Reading a nanobody interface on a Cucurbita cysteine proteinase inhibitor

The surface this nanobody covers spans one side of a helix, parts of the neighboring strands and several loops of cysteine proteinase inhibitor 8-like from Cucurbita. All structures and binding effects described here come from computation, and none from measurement.

Target sequence: MSSVPGGPVPVDPNDPHVRDIGEWAVKEHNKQSGDSLKFLEVVSGSKQIVSGVLYKLVLLVDVGANHHRKYEAKVLEQPWEEPPRKLESFHILLQE

Starting nanobody: QVQLVESGGGLVQAGDSLRLSCAASGLTSSIYMMGWFRQAPGREREFVASITWYGDPIYGTDSVKGRFAISRDNAKNTMYLQMNSLKPEDTAVYYCAAATTVRGRGFNVYWGQGTQVTVSS

Predicted starting complex, target first:
Amino acid sequence: MSSVPGGPVPVDPNDPHVRDIGEWAVKEHNKQSGDSLKFLEVVSGSKQIVSGVLYKLVLLVDVGANHHRKYEAKVLEQPWEEPPRKLESFHILLQE
Amino acid sequence: QVQLVESGGGLVQAGDSLRLSCAASGLTSSIYMMGWFRQAPGREREFVASITWYGDPIYGTDSVKGRFAISRDNAKNTMYLQMNSLKPEDTAVYYCAAATTVRGRGFNVYWGQGTQVTVSS
Repeated sequence: MSSVPGGPVPVDPNDPHVRDIGEWAVKEHNKQSGDSLKFLEVVSGSKQIVSGVLYKLVLLVDVGANHHRKYEAKVLEQPWEEPPRKLESFHILLQE
Repeated sequence: QVQLVESGGGLVQAGDSLRLSCAASGLTSSIYMMGWFRQAPGREREFVASITWYGDPIYGTDSVKGRFAISRDNAKNTMYLQMNSLKPEDTAVYYCAAATTVRGRGFNVYWGQGTQVTVSS
């Protein structure tokens, strides 16, 4: 099925729910890794309907001493599941 | 106060159709996702179908897909489940669920009281 609806769709980086996901992702990463990253903003992203909603976000993050880096976060939201949010991946993007 | 009210259940014969409705009221925020679950006596609650705020459906099993169709009317905050070609194994209490977003927590999930669907052979 080559034309199935539900592929990735851009999200508004300023949408309050999208920003909440981005901020949550940084906090969850810190909790899992022991890092002390600070969420600044969502730069861009997309969402895809799977057995929930999979968000793929590019985040601007303060890595300390006001040094800003971009990270990519994948967050799965499944409202009926526990936990309803899962951090699927979180990694730094290389600066050009 | 948030309330979900199911309707449309009843007693039917195998092969019949039913349309369930779930009307949501008392909401202060948008409904991120709505869904249908069912529970037969002595069994665990089972996911049937859900629908995103964009209208994209998600079905639980292949036996439901193709026979059941989920839809929503955003103007009425109402979700529907069209159930066709009903079988005795579809007999259950059908529950409506809705999820609203909560900053930092993800979601509040609300449940209806359920509507009985009975399919006789």

Numbering runs sequentially along each chain, without an antibody scheme. At the start, binder framework and CDR side chains gather around the target's loop residues P79 and W80, CDR2 meets strand residues K47 and I49, and CDR3 reaches the helix at H17, D20 and E23. Each candidate is made from, and compared with, the best design so far, called the template.

The first candidate is Y32->F/G35->Y/V109->G. Binder Y32, in CDR1, packs against target H17 and P79 and hydrogen-bonds to E77. G35 grazes target W80, and V109, in CDR3, rests against it. Is it true that these mutations would leave predicted binding unaffected?

Result: No, it drops sharply, and no reliable pose emerges. The lost hydroxyl, added bulk at 35 and missing side chain at 109 could each contribute.

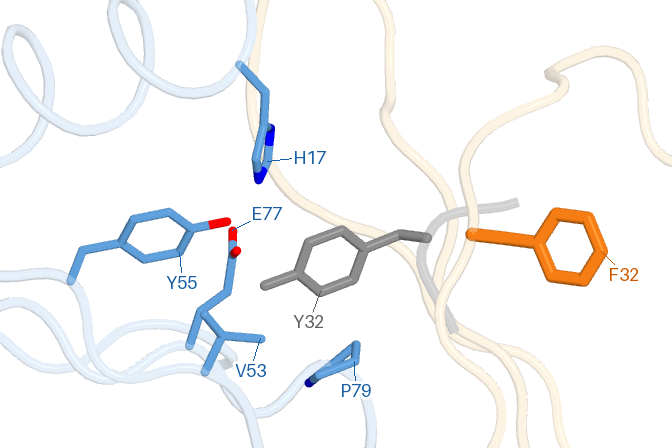
Y32->F beside target H17, V53, Y55, E77 and P79, with the old side chain gray, the new one orange and target residues blue. The close-ups each come from a single predicted structure, whose polar contacts are dashed; some don't hold up in repeat predictions, and the text doesn't count them.

Binder R103, in CDR3, forms a salt bridge with E23 on the target helix. Would R103->P be a step backward?

Result: No, it is a predicted step forward and becomes the template. Proline gives up the salt bridge and only brushes target D20, so the contacts do not explain the gain. Its ring may steady the loop in a useful shape.

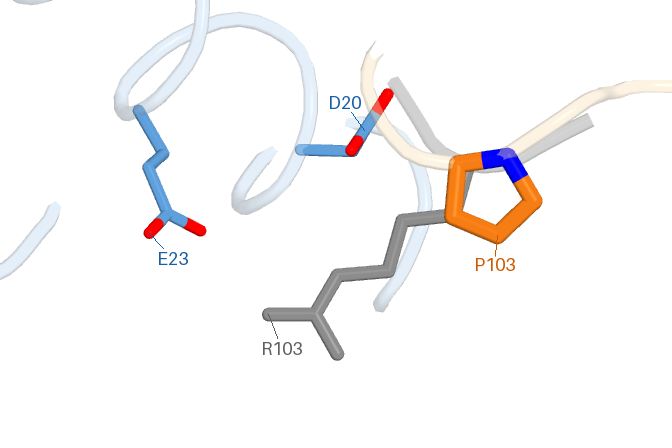
R103->P with target D20 and E23.

Binder M33, in CDR1, lies against target P79 and W80. Compared with the template, does M33->I improve predicted binding?

Result: No, it declines. Isoleucine reaches the same residues, but its shorter, branched side chain may follow their rings less closely than flexible methionine.

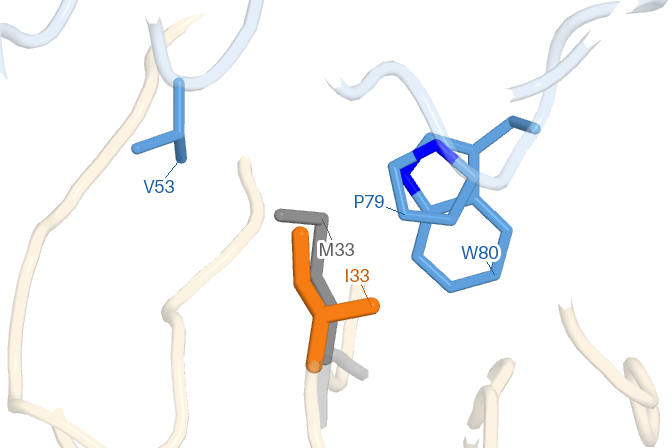
M33->I with target V53, P79 and W80.

In M33->L/P57->L/A97->V, the methionine changes along with binder P57, a CDR2 residue at the edge of target I49, and A97, a CDR3 residue against W80. How would you describe the impact on binding?

Result: Negative, the prediction says. L33 and L57 keep their predecessors' partners, while V97 has no lasting target contact. Valine may fit poorly where alanine sat, although the three effects cannot be separated.

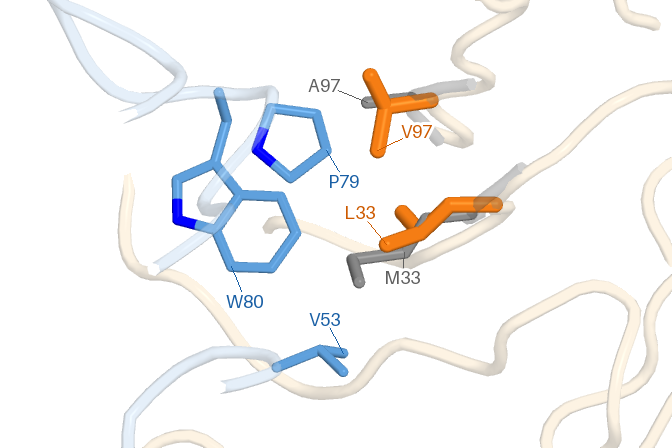
M33->L/A97->V with target V53, P79 and W80.

Next comes Y32->W/G35->R/A98->I. In this template, binder Y32 packs against target H17 and P79 and hydrogen-bonds to Y55 and E77, while G35 and A98 skim W80. Would predicted binding be unaffected?

Result: No, it falls steeply, with no dependable pose. All three side chains grow, so crowding is plausible, as is a cost for placing charge near W80.

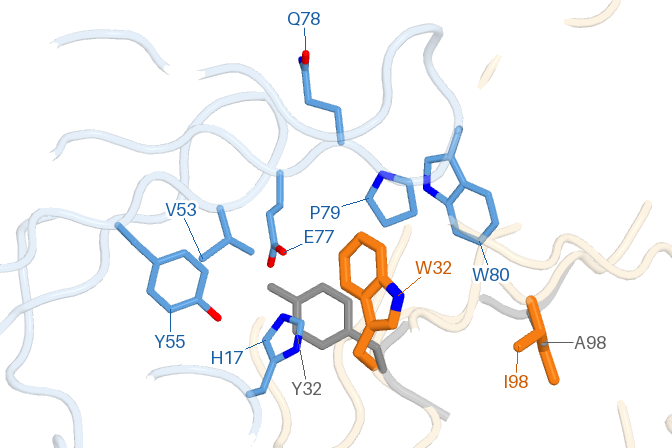
Y32->W/A98->I laid onto the template's pose, with target H17, V53, Y55, E77, Q78, P79 and W80.

Binder M34, in CDR1, makes only glancing contact with target W80. Would M34->F set the binder back?

Result: No, in the prediction it is more like standing still, and the template stays. Phenylalanine is just as marginal to W80, probably because this position faces the nanobody's own core.

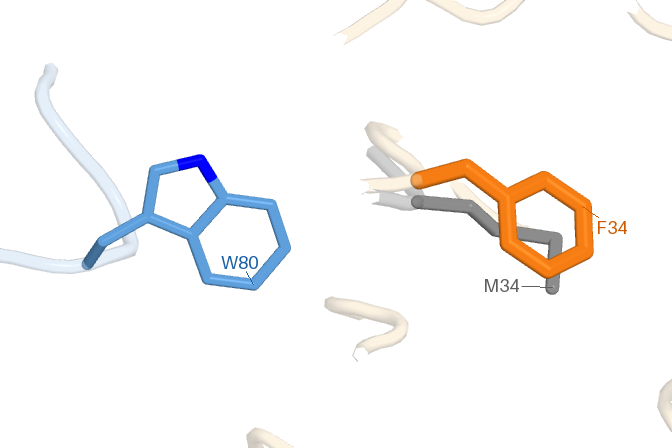
M34->F with target W80.

Binder W53, in CDR2, has no consistent target contact. Does the W53->I version bind better than the template in the model?

Result: No, predicted binding is on a par, and the mutation is not kept here. Isoleucine also stays clear of the target, suggesting that the large ring adds little to the interface.

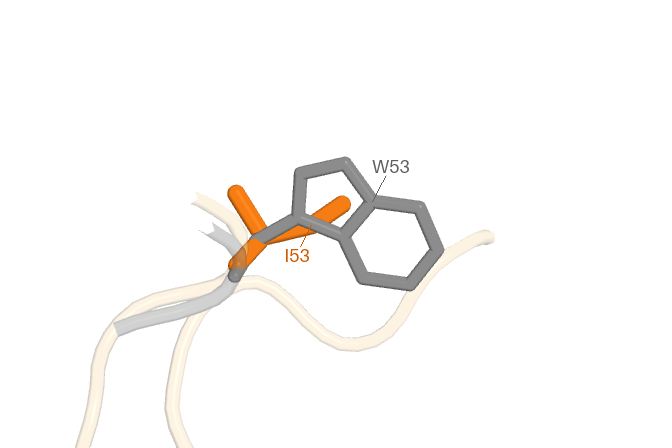
W53->I, with no target residue close enough to draw.

T101->S/G104->L changes CDR3 along the target helix. Binder T101 packs against target H17, and the backbone of G104 hydrogen-bonds to D20. What is the likely impact on binding?

Result: Positive, by prediction, and this becomes the template. S101 hydrogen-bonds to H17, and binder Y54 now packs against target D15. L104 keeps the backbone bond and settles against E23, W24 and K27. The tryptophan ring and the carbon stems of the charged residues plausibly offer leucine a nonpolar bed, though neither mutation is tested alone.

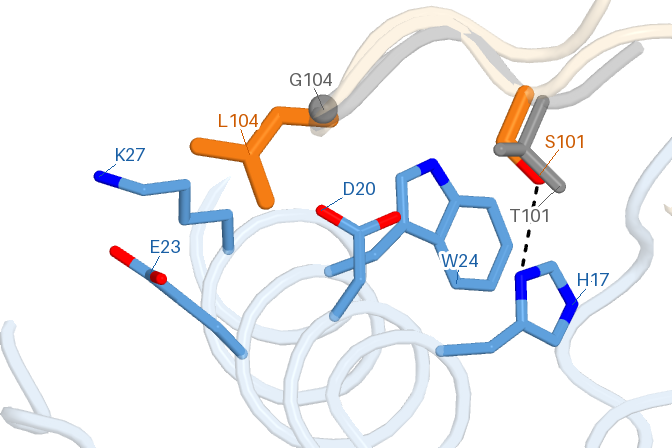
T101->S/G104->L with target H17, D20, E23, W24 and K27.

Y54->F/A98->K/L104->F alters that leucine on the helix, together with binder A98, beside target W80, and Y54, which packs against and hydrogen-bonds to D15. Is it true that predicted binding would hold steady?

Result: No, it drops a long way, and the pose becomes uncertain. F54 lacks the hydroxyl, K98 brings charge near W80, and F104 is bulkier and stiffer than leucine. Any of these could be responsible.

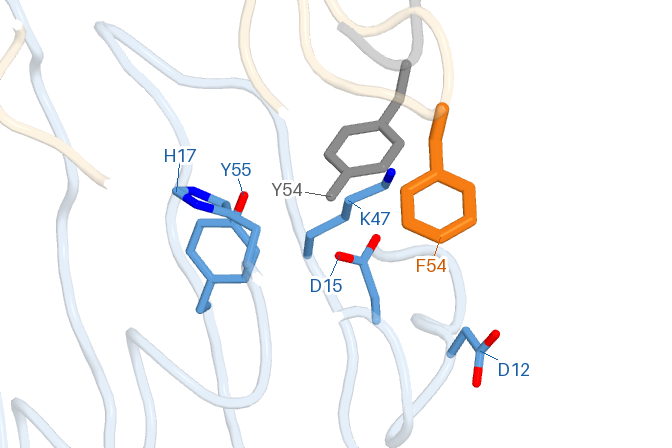
Y54->F with target D12, D15, H17, K47 and Y55.

In S30->P/W53->I/V109->I, binder S30 and W53 have no regular target partners, while V109 leans on target W80. Would this candidate be a step backward?

Result: No, it is a predicted advance, and all three mutations enter the template. P30 and I53 remain off the target, I109 still meets W80, and binder S101 loses its hydrogen bond to H17. Since W53->I alone was neutral earlier, fuller packing by I109 or a stiffer CDR1 from P30 is the likelier explanation.

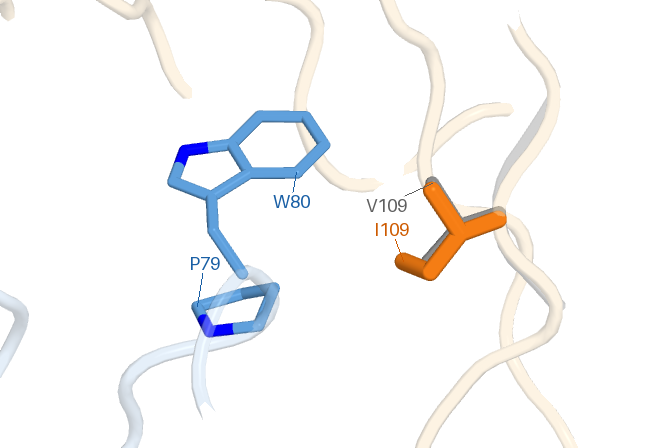
V109->I with target P79 and W80.

R105->S/F107->L returns to CDR3. Binder R105 has no stable target contact, whereas F107 nestles among target H17, E77, P79 and P84. Is predicted binding improved over the template?

Result: No, it declines greatly. S105 stays off the target, and L107 keeps E77 and P79 but loses H17 and P84. Leucine seems too small to span this site, although a contribution from S105 cannot be excluded.

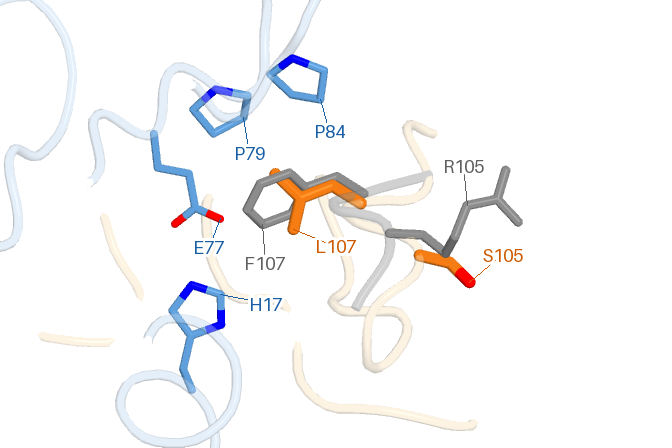
R105->S/F107->L with target H17, E77, P79 and P84.

R105->K replaces the same noncontacting binder arginine while keeping its positive charge. How would you describe the effect on binding?

Result: Negligible, according to the prediction, so R105 stays. Lysine finds no lasting partner either. The position tolerates this conservative swap, which leaves open whether its charge matters.

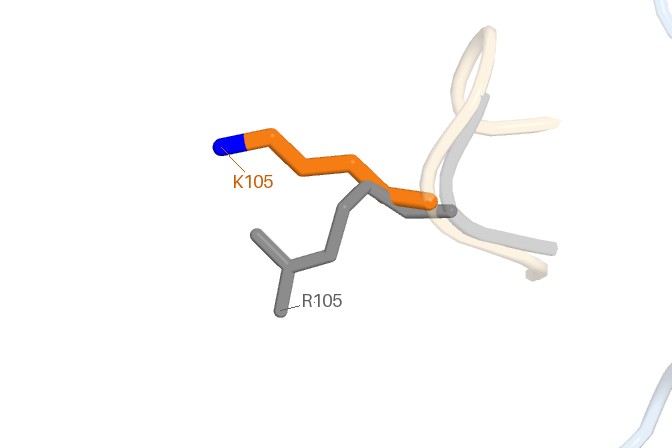
R105->K, with no target residue near enough to show.

Now consider Y54->D/I58->N/L104->R. In CDR2, binder Y54 engages target D15 and I58 packs against I49 and G52, while L104 lies on E23, W24 and K27. Would these mutations leave predicted binding as it is?

Result: No, it drops heavily despite new salt bridges from D54 to target K47 and from R104 to E23. R104 keeps the backbone bond to D20 but gives up leucine's packing and sits near the like-charged K27. D54 leaves D15, and N58 retains only I49.

Elsewhere, binder A99 and I109 gain contact with P79 and S101 bonds to H17 again, but F47 and S50 lose W80. The new contacts apparently cannot repay the lost packing and the charge repulsion.

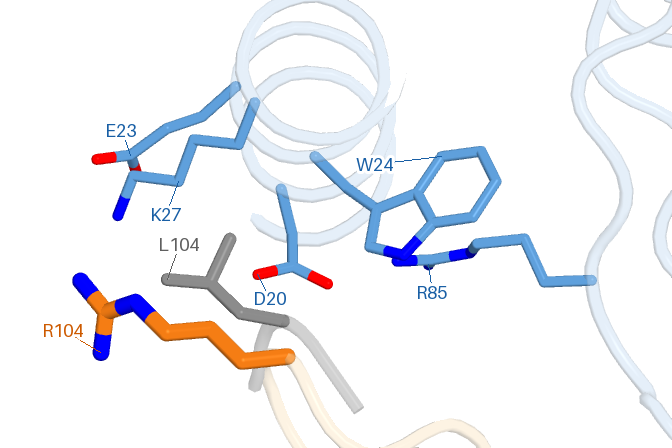
L104->R with target D20, E23, W24, K27 and R85.

M33->R/F107->K replaces the binder methionine on target P79 and W80 and the phenylalanine among H17, E77, P79 and P84. Would this be a step backward?

Result: Yes, predicted binding worsens severely, with no trustworthy pose. Although target E77 is nearby, burying positive charges against these largely nonpolar surfaces is probably costly.

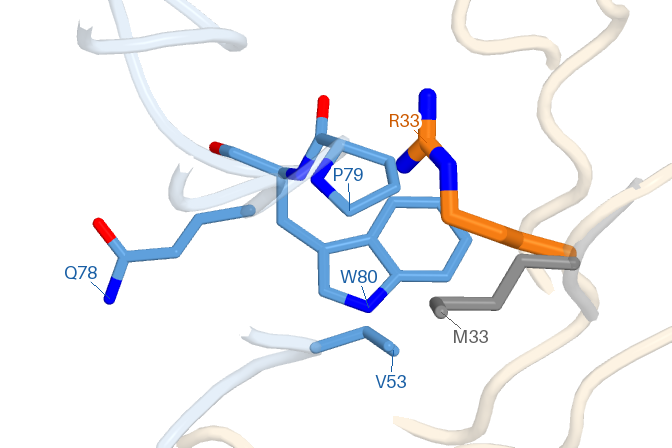
M33->R laid onto the template's pose, with target V53, Q78, P79 and W80.

G35->N/D56->E/F107->D changes the same phenylalanine, plus binder G35, at the fringe of target W80, and D56, which salt-bridges K47 and packs against I49. Does this version improve on the template's predicted binding?

Result: No, it is far weaker, and the model cannot place the binder with confidence. D107 would trade an aromatic ring for a negative charge beside target E77, a likely penalty, though N35 and E56 may share the blame.

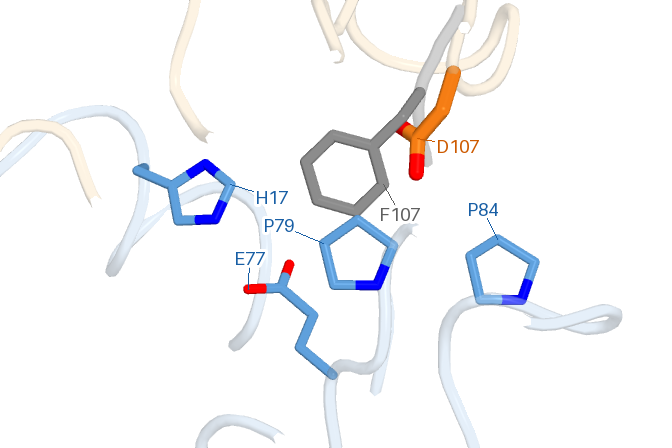
F107->D laid onto the template's pose, with target H17, E77, P79 and P84.

Binder Y32 now packs against target H17 and hydrogen-bonds to Y55 and E77. What impact would Y32->W have on its own?

Result: Negative, the model predicts. Tryptophan hydrogen-bonds to H17 and packs against H17, V53, Y55, E77 and P79, but loses the bonds to Y55 and E77. Broader contact seemingly cannot replace a well-placed hydroxyl.

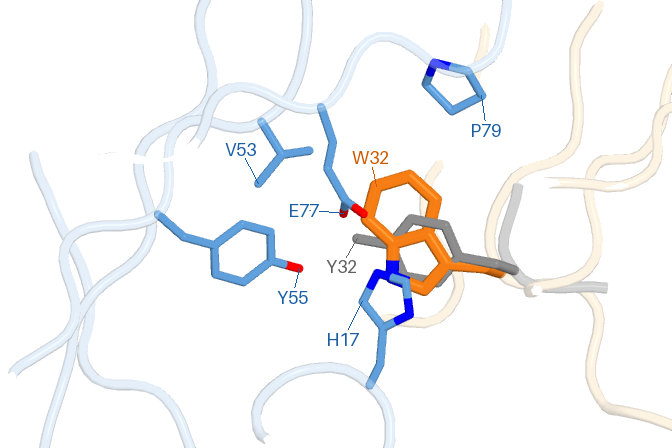
Y32->W with target H17, V53, Y55, E77 and P79.

The best design overall carries S30->P/W53->I/T101->S/R103->P/G104->L/V109->I. It is predicted to bind far better than the starting nanobody, with moderate confidence in the modelled interface.

Final nanobody: QVQLVESGGGLVQAGDSLRLSCAASGLTSPIYMMGWFRQAPGREREFVASITIYGDPIYGTDSVKGRFAISRDNAKNTMYLQMNSLKPEDTAVYYCAAATSVPLRGFNIYWGQGTQVTVSS

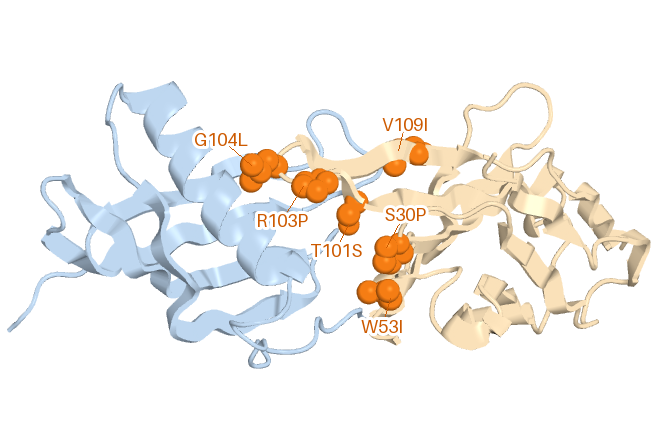
The final complex, with the target pale blue, the binder pale orange and the side chains that differ from the start as orange spheres.

The predictions favor a close, mostly nonpolar cradle for target W80, formed by binder M33, F37, F47, S50, A97, A99 and I109. Methionine is preferred to isoleucine at 33, where it also covers P79. They favor phenylalanine at 107, spanning target H17, E77, P79 and P84, and tyrosine at 32, bonding to Y55 and E77.

Along the target helix, the favored arrangement is proline at binder 103 and leucine at 104, whose backbone bonds to D20 while its side chain covers E23, W24 and K27. In CDR2, the best design retains Y54 on target D15, D56 paired with K47, and I58 against I49 and G52, though none is changed in isolation. Binder positions 34, 53 and 105 tolerate the single swaps tried.

The predictions argue against enlarging binder G35 or A98, shrinking or charging F107, and putting charge at 33, with the caution that these changes all come in combinations. They also discourage trading snug packing for salt bridges, or the tyrosine's hydrogen bonds for a larger ring.